Substitutions in a minibinder against a bacterial M10 metallopeptidase

The target is a bacterial peptidase M10 metallopeptidase domain-containing protein.

Target sequence: MLFLFLFMFGFQVNHAVVDNCPYEKFYKIGKSQRQPVQKYTWTGPPDVRVCENTGASLLRVRNALKYWERLGYEFGDVYLDRLSYCMNPKDQEIAIVLPSDGAVGDKMAATRVYSSRLTGEILKAKIFVLPKTVNKERLLEHEIGHALGWSHYNSRGHIMHPNWWLGGLNSYGLRKN

Starting binder, 65 residues: QIKEVRYPGWAELTPEYAEKVLAKLAKKLAGEEVEEDDTGYNVENLDEEEIAEELAVFEALLAAL

Predicted structure:
């Protein structure tokens, strides 16, 4: 069932471009694409701590995690942390937090992953969000992708595209093996 | 030993963004080294055909912006 949705979504995007749209050449119809890159992986499901001071709700975060769960990823406990000093993830945890000075610069968000140099295992991660942008369409889905170890992927319409406007919900190559 | 991996921030589509991507693609095509920047756009694994396609795309985007 989920496989069919992904297949139909791809076809609908291609058909929508056919109508003499000035952007129709931005879709790579019929070409094989390079695969997305995941350099780091969790060995077990990470917990997700949602710092209340970010303005993120558990509902919004759970919906963003569902995007990845449909691709085969699992998460541990997902919980709201109401402490005023909510900053650092525990081991085996993704923390959604306010940024330290300069951590996001002039961008909407940023993600830091802490991995073992020996094994490439992700030990913990931080997603820096801002209250004014945390609810922006696809932002949490995109940053969770980084927290799962995925790099940017230049395909237009893809969730891991580096530019928010050129990205989308396409999840090509991201299914957990 | 723990490695901190920093993923670049998510960017908006602006003329400045498109100009930076075009510059990176041009450098890669010319065989020059391309430094990391704040676009998050990676050109290292593109071949000449892929570079030509991306140049055309971002030139059209810049003209539309």
């Amino acid at each position: 069932m989920l496989f069919l949705f992904l297949f139909m979504f791809g076809f609908q995007v291609n058909h929508a471009v056919v109508d003499n749209c000035p952007y129709e050449k931005f879709y790579k119809i019929g070409k094989s694409q390079r695969q997305p890159v995941q350099k780091y992986t969790w060995t077990g499901p990470p917990d997700v701590r949602v710092c209340e001071n970010t303005g993120a709700s558990l509902l919004r975060v759970r919906n963003a995690l569902k995007y990845w769960e449909r691709l085969g990823y699992e998460f541990g406990d997902v919980y709201l942390d109401r402490l005023s000093y909510c900053m650092n993830p525990k081991d085996q945890e993704i923390a959604i937090v306010l940024p330290s000075d300069g951590a996001v610069g002039d961008k909407m968000a940023a993600t830091r992953v802490y991995s073992s140099r020996l094994t490439g295992e992700i030990l913990k991660a931080k997603i820096f969000v801002l209250p004014k942008t945390v609810n922006k369409e696809r932002l949490l889905e995109h940053e969770i992708g980084h927290a799962l170890g995925w790099s940017h992927y230049n395909s237009r319409g893809h969730i891991m595209h580096p530019n928010w406007w050129l990205g989308g919900l396409n999840s090509y190559g991201l299914r957990k093996n | 030993q723990i490695k901190e991996v920093r993923y670049p921030g998510w960017a908006e589509l602006t003329p400045e963004y498109a100009e930076k991507v075009l510059a990176k693609l041009a450098k890669k095509l010319a065989g020059e080294e391309v430094e990391e920047d704040d676009t998050g756009y990676n050109v290292e694994n593109l071949d000449e055909e892929e570079i030509a396609e991306e140049l055309a795309v971002f030139e059209a985007l810049l003209a539309a912006l």

All structures and binding changes described here are computed predictions, not measurements.

1. Lys3Gln is predicted to bind better than the starting design. In the binder's first strand, Lys3 hydrogen-bonds to target Tyr40, packs against target Arg117 and pairs its backbone with target Ser115. Glutamine gives up the first two contacts, keeps the pairing and adds another hydrogen bond to Ser115. A neutral polar side chain may suit a spot so close to a positive arginine. Although some contacts of the binder's second helix are lost, this mutant becomes the baseline.

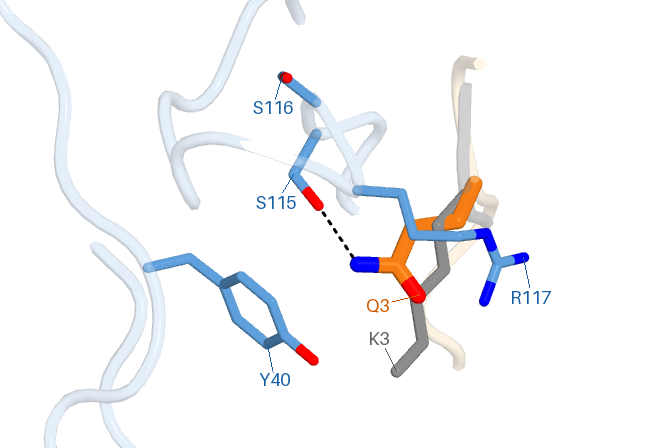
Lys3Gln beside target Tyr40, Ser115 and Arg117, with the old side chain gray, the new one orange and target residues blue. Each close-up shows one of several predicted models, with close polar atoms joined by dashes; the text follows the consensus of the predictions, so the two can differ.

2. Predicted affinity after Gly40Lys turns out far lower. Binder Gly40 lies in a loop and hydrogen-bonds through its backbone to target His152. The mutant cannot be placed reliably on the target, so its contacts are unknown. The loop may need glycine's small size or unusual backbone freedom. Gly40 stays.

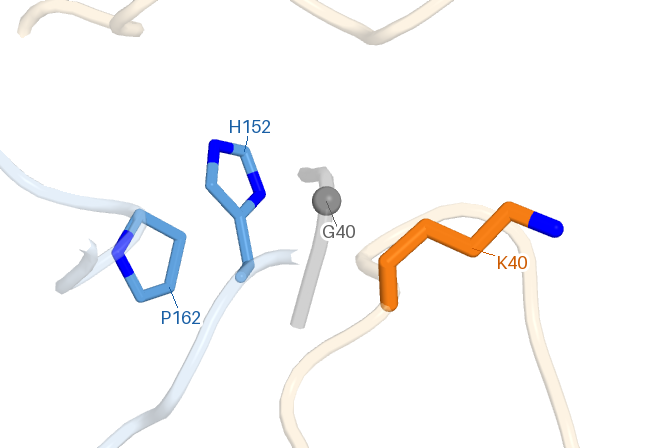
Gly40Lys with target His152 and Pro162.

3. For Gly9Asn, the prediction is a setback. Gly9, in the loop after the binder's first strand, only grazes target Lys107, Ala109, Ala110, His152 and Pro162. With asparagine, the modelled binding mode is too uncertain to interpret. A glycine with so many near neighbors may have little room for a side chain, and it is retained.

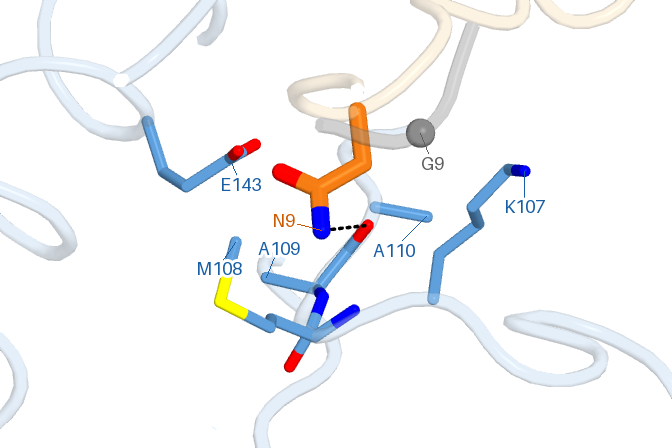
Gly9Asn with target Lys107, Met108, Ala109, Ala110 and Glu143.

4. According to the model, Thr39Met probably leaves recognition of the target intact. Threonine and methionine alike merely brush target Pro162 from this binder loop, so the longer, more hydrophobic side chain apparently finds nothing to grip. Elsewhere, binder Gln1 gains packing against target Arg117, and binder Asp38 loses a backbone hydrogen bond to target Lys107. The baseline is unchanged.

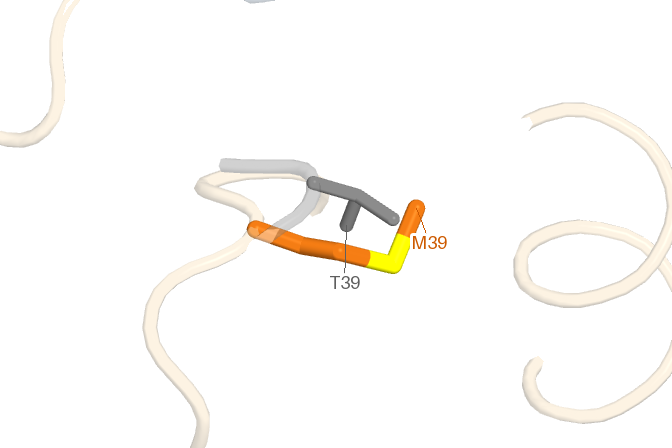
Thr39Met, with no target residue near enough to be drawn.

5. Tyr17Trp is modelled as an affinity-enhancing change. From the binder's first helix, Tyr17 packs against target Asn163. Tryptophan keeps that contact and also reaches target Pro162 and Leu166, while binder Leu61 recovers a contact with target Tyr23. The broader ring plausibly covers more of this largely nonpolar patch. Trp17 joins Gln3 in the baseline.

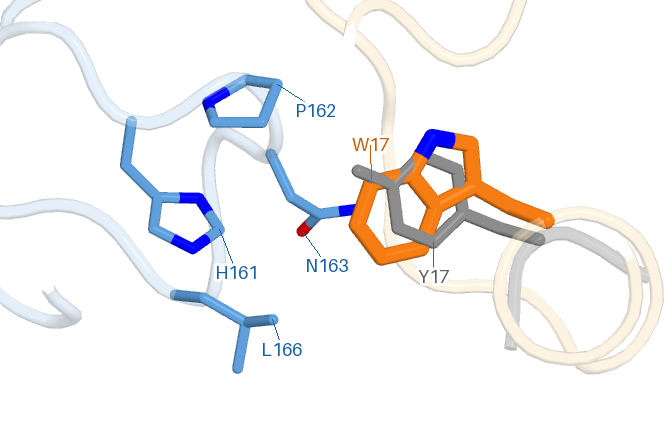
Tyr17Trp with target His161, Pro162, Asn163 and Leu166.

6. Relative to the baseline, Glu4Gln is expected to make a poorer binder. Glu4, in the binder's first strand, packs against target Arg112 and Tyr114, forming a salt bridge with the former and a hydrogen bond with the latter. Glutamine has nearly the same shape and preserves everything but the salt bridge. The comparison points to the negative charge as the useful feature, and Glu4 is kept.

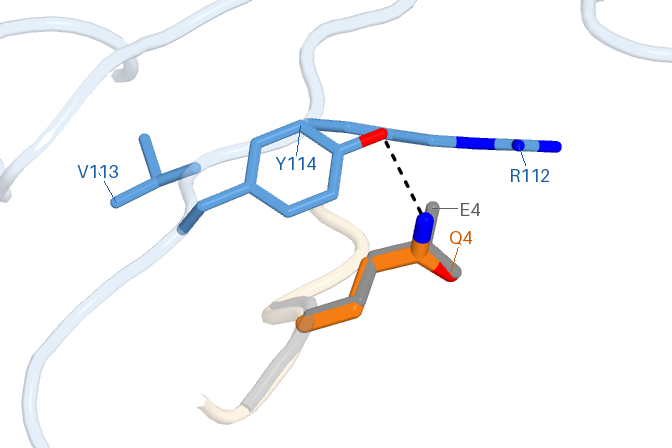
Glu4Gln with target Arg112, Val113 and Tyr114.

7. The computed verdict on Gly9Val is a loss. Valine packs against target Lys107, which glycine only skims. However, neighboring binder Trp10 loses its backbone hydrogen bonds to target Met108 and Ala109, along with its packing on Asn163. Taken with the asparagine mutant, this suggests that a side chain here disturbs how the loop sits on the target. Gly9 remains.

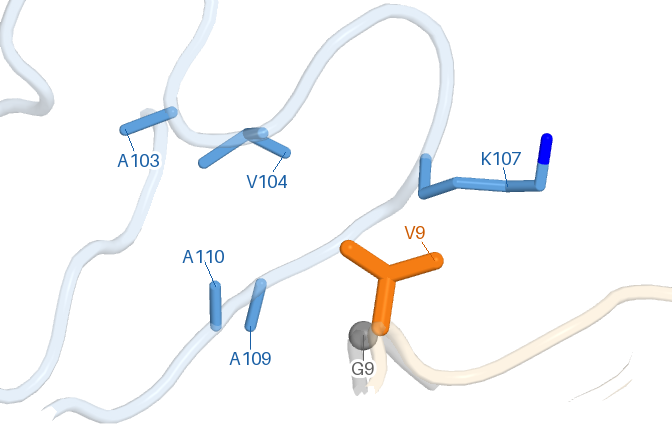
Gly9Val with target Ala103, Val104, Lys107, Ala109 and Ala110.

8. With Tyr41Ser, modelled affinity comes out lower. In the baseline, this binder loop tyrosine rests against target Asn154 and Pro162. Serine replaces that packing with a hydrogen bond to Asn154. Binder Asp38 also loses its salt bridge to target Lys107, although binder Glu49 gains one to target Lys31. The new polar contacts seem not to repay the loss of the ring, so tyrosine stays.

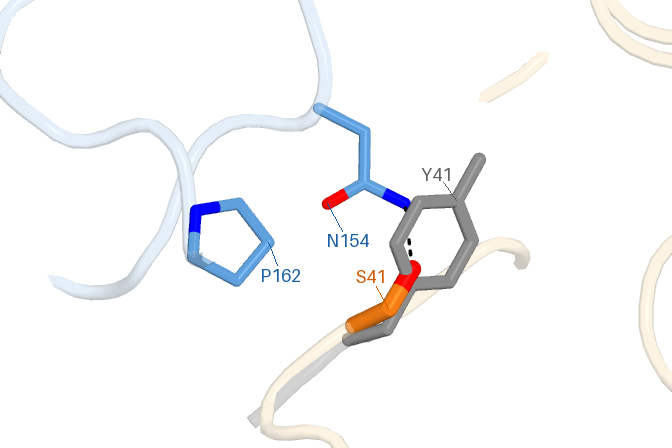
Tyr41Ser with target Asn154 and Pro162.

9. In summary, Glu4Ser is a predicted setback. Serine still touches target Arg112 and Tyr114, but offers Arg112 a hydrogen bond in place of the salt bridge and no longer bonds to Tyr114. Nearby, binder Val5 and Tyr7 lose packing on target Val113 and Thr111, while new hydrogen bonds appear elsewhere. Both neutral replacements for Glu4 fare worse, which strengthens the case for keeping its charge.

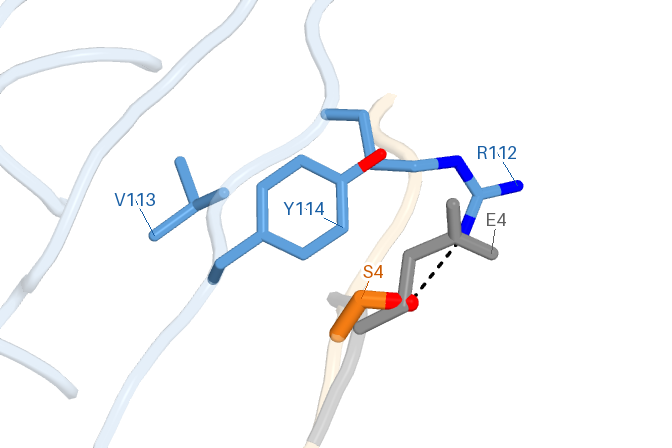
Glu4Ser with target Arg112, Val113 and Tyr114.

10. Leu13Ile probably impairs recognition of the target severely, according to the model. Leu13, in the loop before the binder's first helix, packs against target Tyr23, Asn163, Trp165 and Leu166. Isoleucine holds only Trp165 and Leu166, and binder Leu61 also loses Tyr23. The two side chains have the same size, but isoleucine branches closer to the backbone, so this site appears to select for shape as well as hydrophobicity. Leucine is retained.

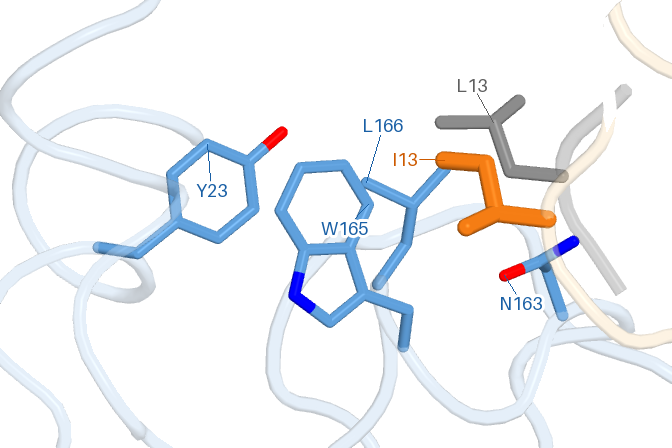
Leu13Ile with target Tyr23, Asn163, Trp165 and Leu166.

11. Gln1Asp+Val5Lys is computed to be an affinity-reducing pair. At the binder's N-terminus, aspartate keeps the backbone hydrogen bond to target Arg117 and adds packing and a salt bridge with it. In the strand, lysine keeps valine's contact with target Tyr40 and its backbone pairing with target Val113, but loses the packing on Val113. Binder Glu4 and Trp10 also shed contacts. A charge may be unwelcome in valine's hydrophobic site, but this mutant cannot separate the two substitutions. Neither is adopted.

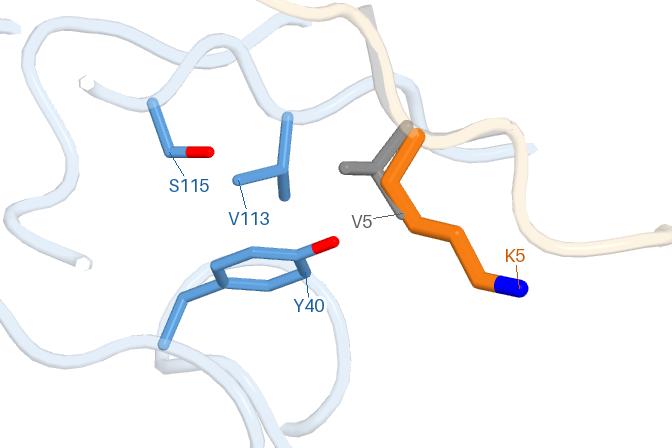
Val5Lys with target Tyr40, Val113 and Ser115.

12. Compared with the baseline, Arg6Leu gives a weaker predicted binder. Arg6, in the binder's strand, lies against target Arg112 despite their like charges. Leucine removes that repulsion and packs on target Ala103, Arg112 and Phe128, which looks favorable locally. Yet binder Glu4 loses its hydrogen bond to target Tyr114, and binder Val5 and Tyr7 lose packing on target Val113 and Thr111. The new contacts may come at the expense of the strand's overall fit. Arg6 stays.

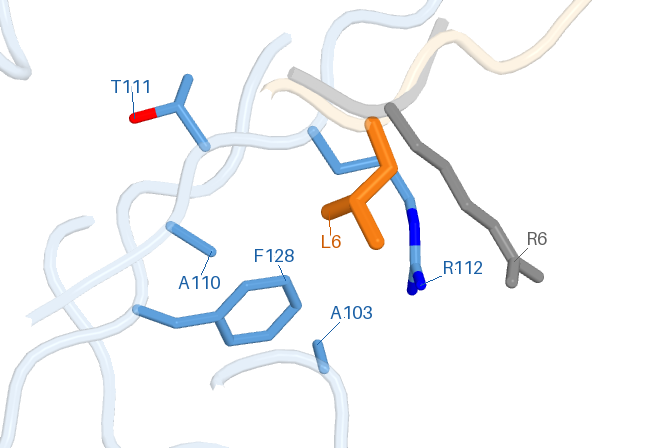
Arg6Leu with target Ala103, Thr111, Arg112 and Phe128.

13. For Glu54Arg, the predicted verdict is a large loss. Glu54, on the binder's second helix, forms a salt bridge with target Arg156. The mutant yields no dependable model of the complex. Reversing the charge would both remove the bridge and set one arginine against another, a likely reason for the result. Glutamate is kept.

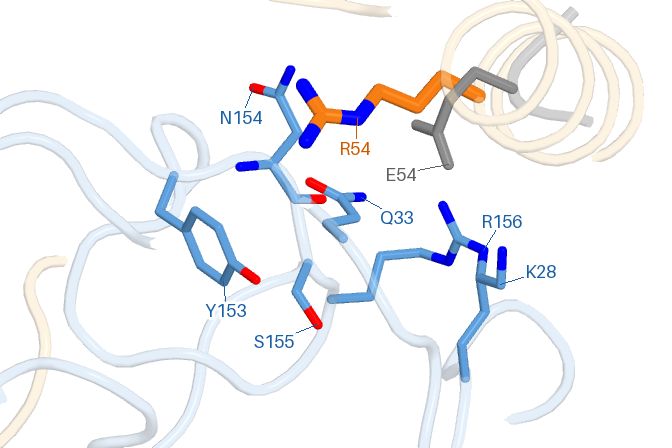
Glu54Arg, laid onto the baseline's pose, with target Lys28, Gln33, Asn154 and Arg156.

14. Computed affinity following Trp10Tyr turns out far higher. Both loop residues pack against target Leu139, His142, Pro162, Asn163 and Trp164 and make backbone hydrogen bonds to Met108 and Ala109. Tyrosine gives up tryptophan's packing on Met108 and Arg138 and its hydrogen bonds to His142 and the His161 backbone. Binder Asp38 gains packing on target Lys107, while binder Glu12 loses a salt bridge to target Lys136. These contacts do not explain the gain, though the smaller ring may fit with less strain. Tyr10 enters the baseline.

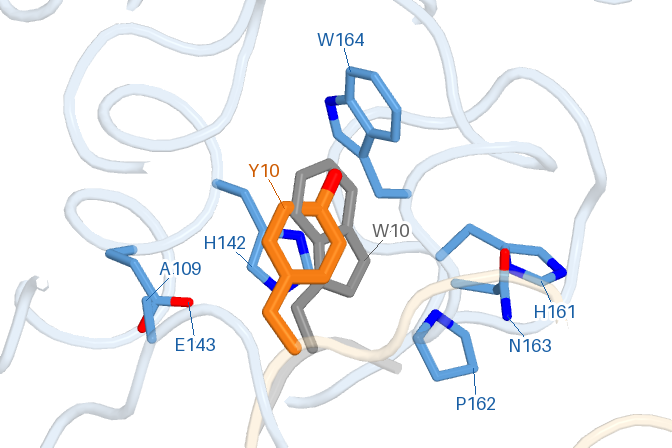
Trp10Tyr with target Ala109, His142, Pro162, Asn163 and Trp164.

15. Gln1Asp+Arg6Pro amounts to a neutral change in the prediction. This time Asp1 makes only the backbone hydrogen bond to target Arg117 that glutamine already makes. Pro6 removes the like-charge pairing with target Arg112 but has just slight contact with it and Thr111, and binder Glu4 loses its hydrogen bond to target Tyr114. The two substitutions may each matter little or may offset each other. The baseline keeps Gln1 and Arg6.

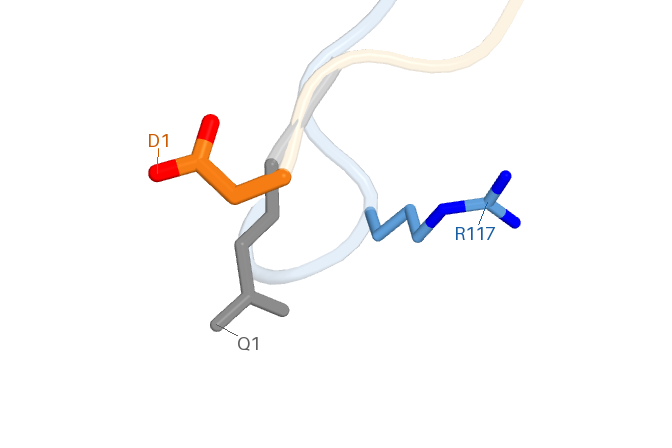
Gln1Asp with target Arg117.

16. Per the model, Pro8Ala+Phe58Tyr probably enhances recognition of the target. In the loop after the binder's strand, Pro8 packs on target His152, whereas alanine only grazes His146 and His152. Binder Tyr7 also loses packing on target Gly149. On the second helix, Tyr58 keeps phenylalanine's contact with target Leu166 and adds a hydrogen bond to target His161. That bond is an appealing explanation, but a more flexible loop could also contribute, and neither substitution is tested alone. Both are carried forward.

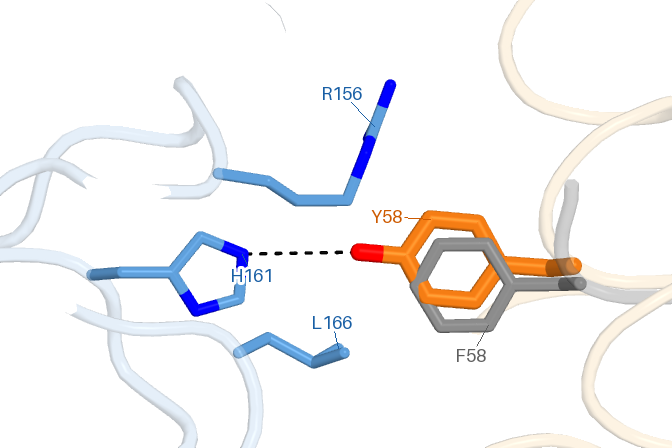
Phe58Tyr with target Arg156, His161 and Leu166.

The best design combines Lys3Gln+Pro8Ala+Trp10Tyr+Tyr17Trp+Phe58Tyr. It is predicted to bind far better than the starting design, with a confidently modelled interface.

Final binder: QIQEVRYAGYAELTPEWAEKVLAKLAKKLAGEEVEEDDTGYNVENLDEEEIAEELAVYEALLAAL

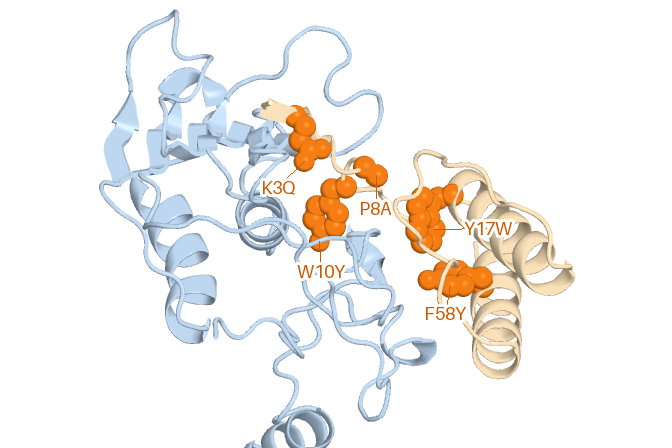
The final complex, with the target pale blue, the binder pale orange and the side chains that differ from the start shown as orange spheres.

The predictions favor a binder whose N-terminal segment pairs with the target's backbone from Thr111 to Arg117. Along that stretch, they prefer neutral glutamine at binder position 3 and negative glutamate at 4, facing target Arg112. Valine at 5 and tyrosine at 7 supply packing on target Val113, though neither is varied alone.

Around target Pro162 to Leu166, side-chain shape seems decisive. The model prefers tyrosine to tryptophan at binder position 10, leucine to isoleucine at 13, tryptophan to tyrosine at 17 and tyrosine to serine at 41. Tyrosine at 58 is favored in combination with alanine at 8. On the second helix, position 54 calls for an acid opposite target Arg156.

The predictions argue against adding side chains at binder Gly9 or Gly40, neutralizing Glu4, reversing the charge of Glu54 or placing leucine at 6. Extra contacts at one residue are no guarantee of a predicted gain, especially when its neighbors lose theirs.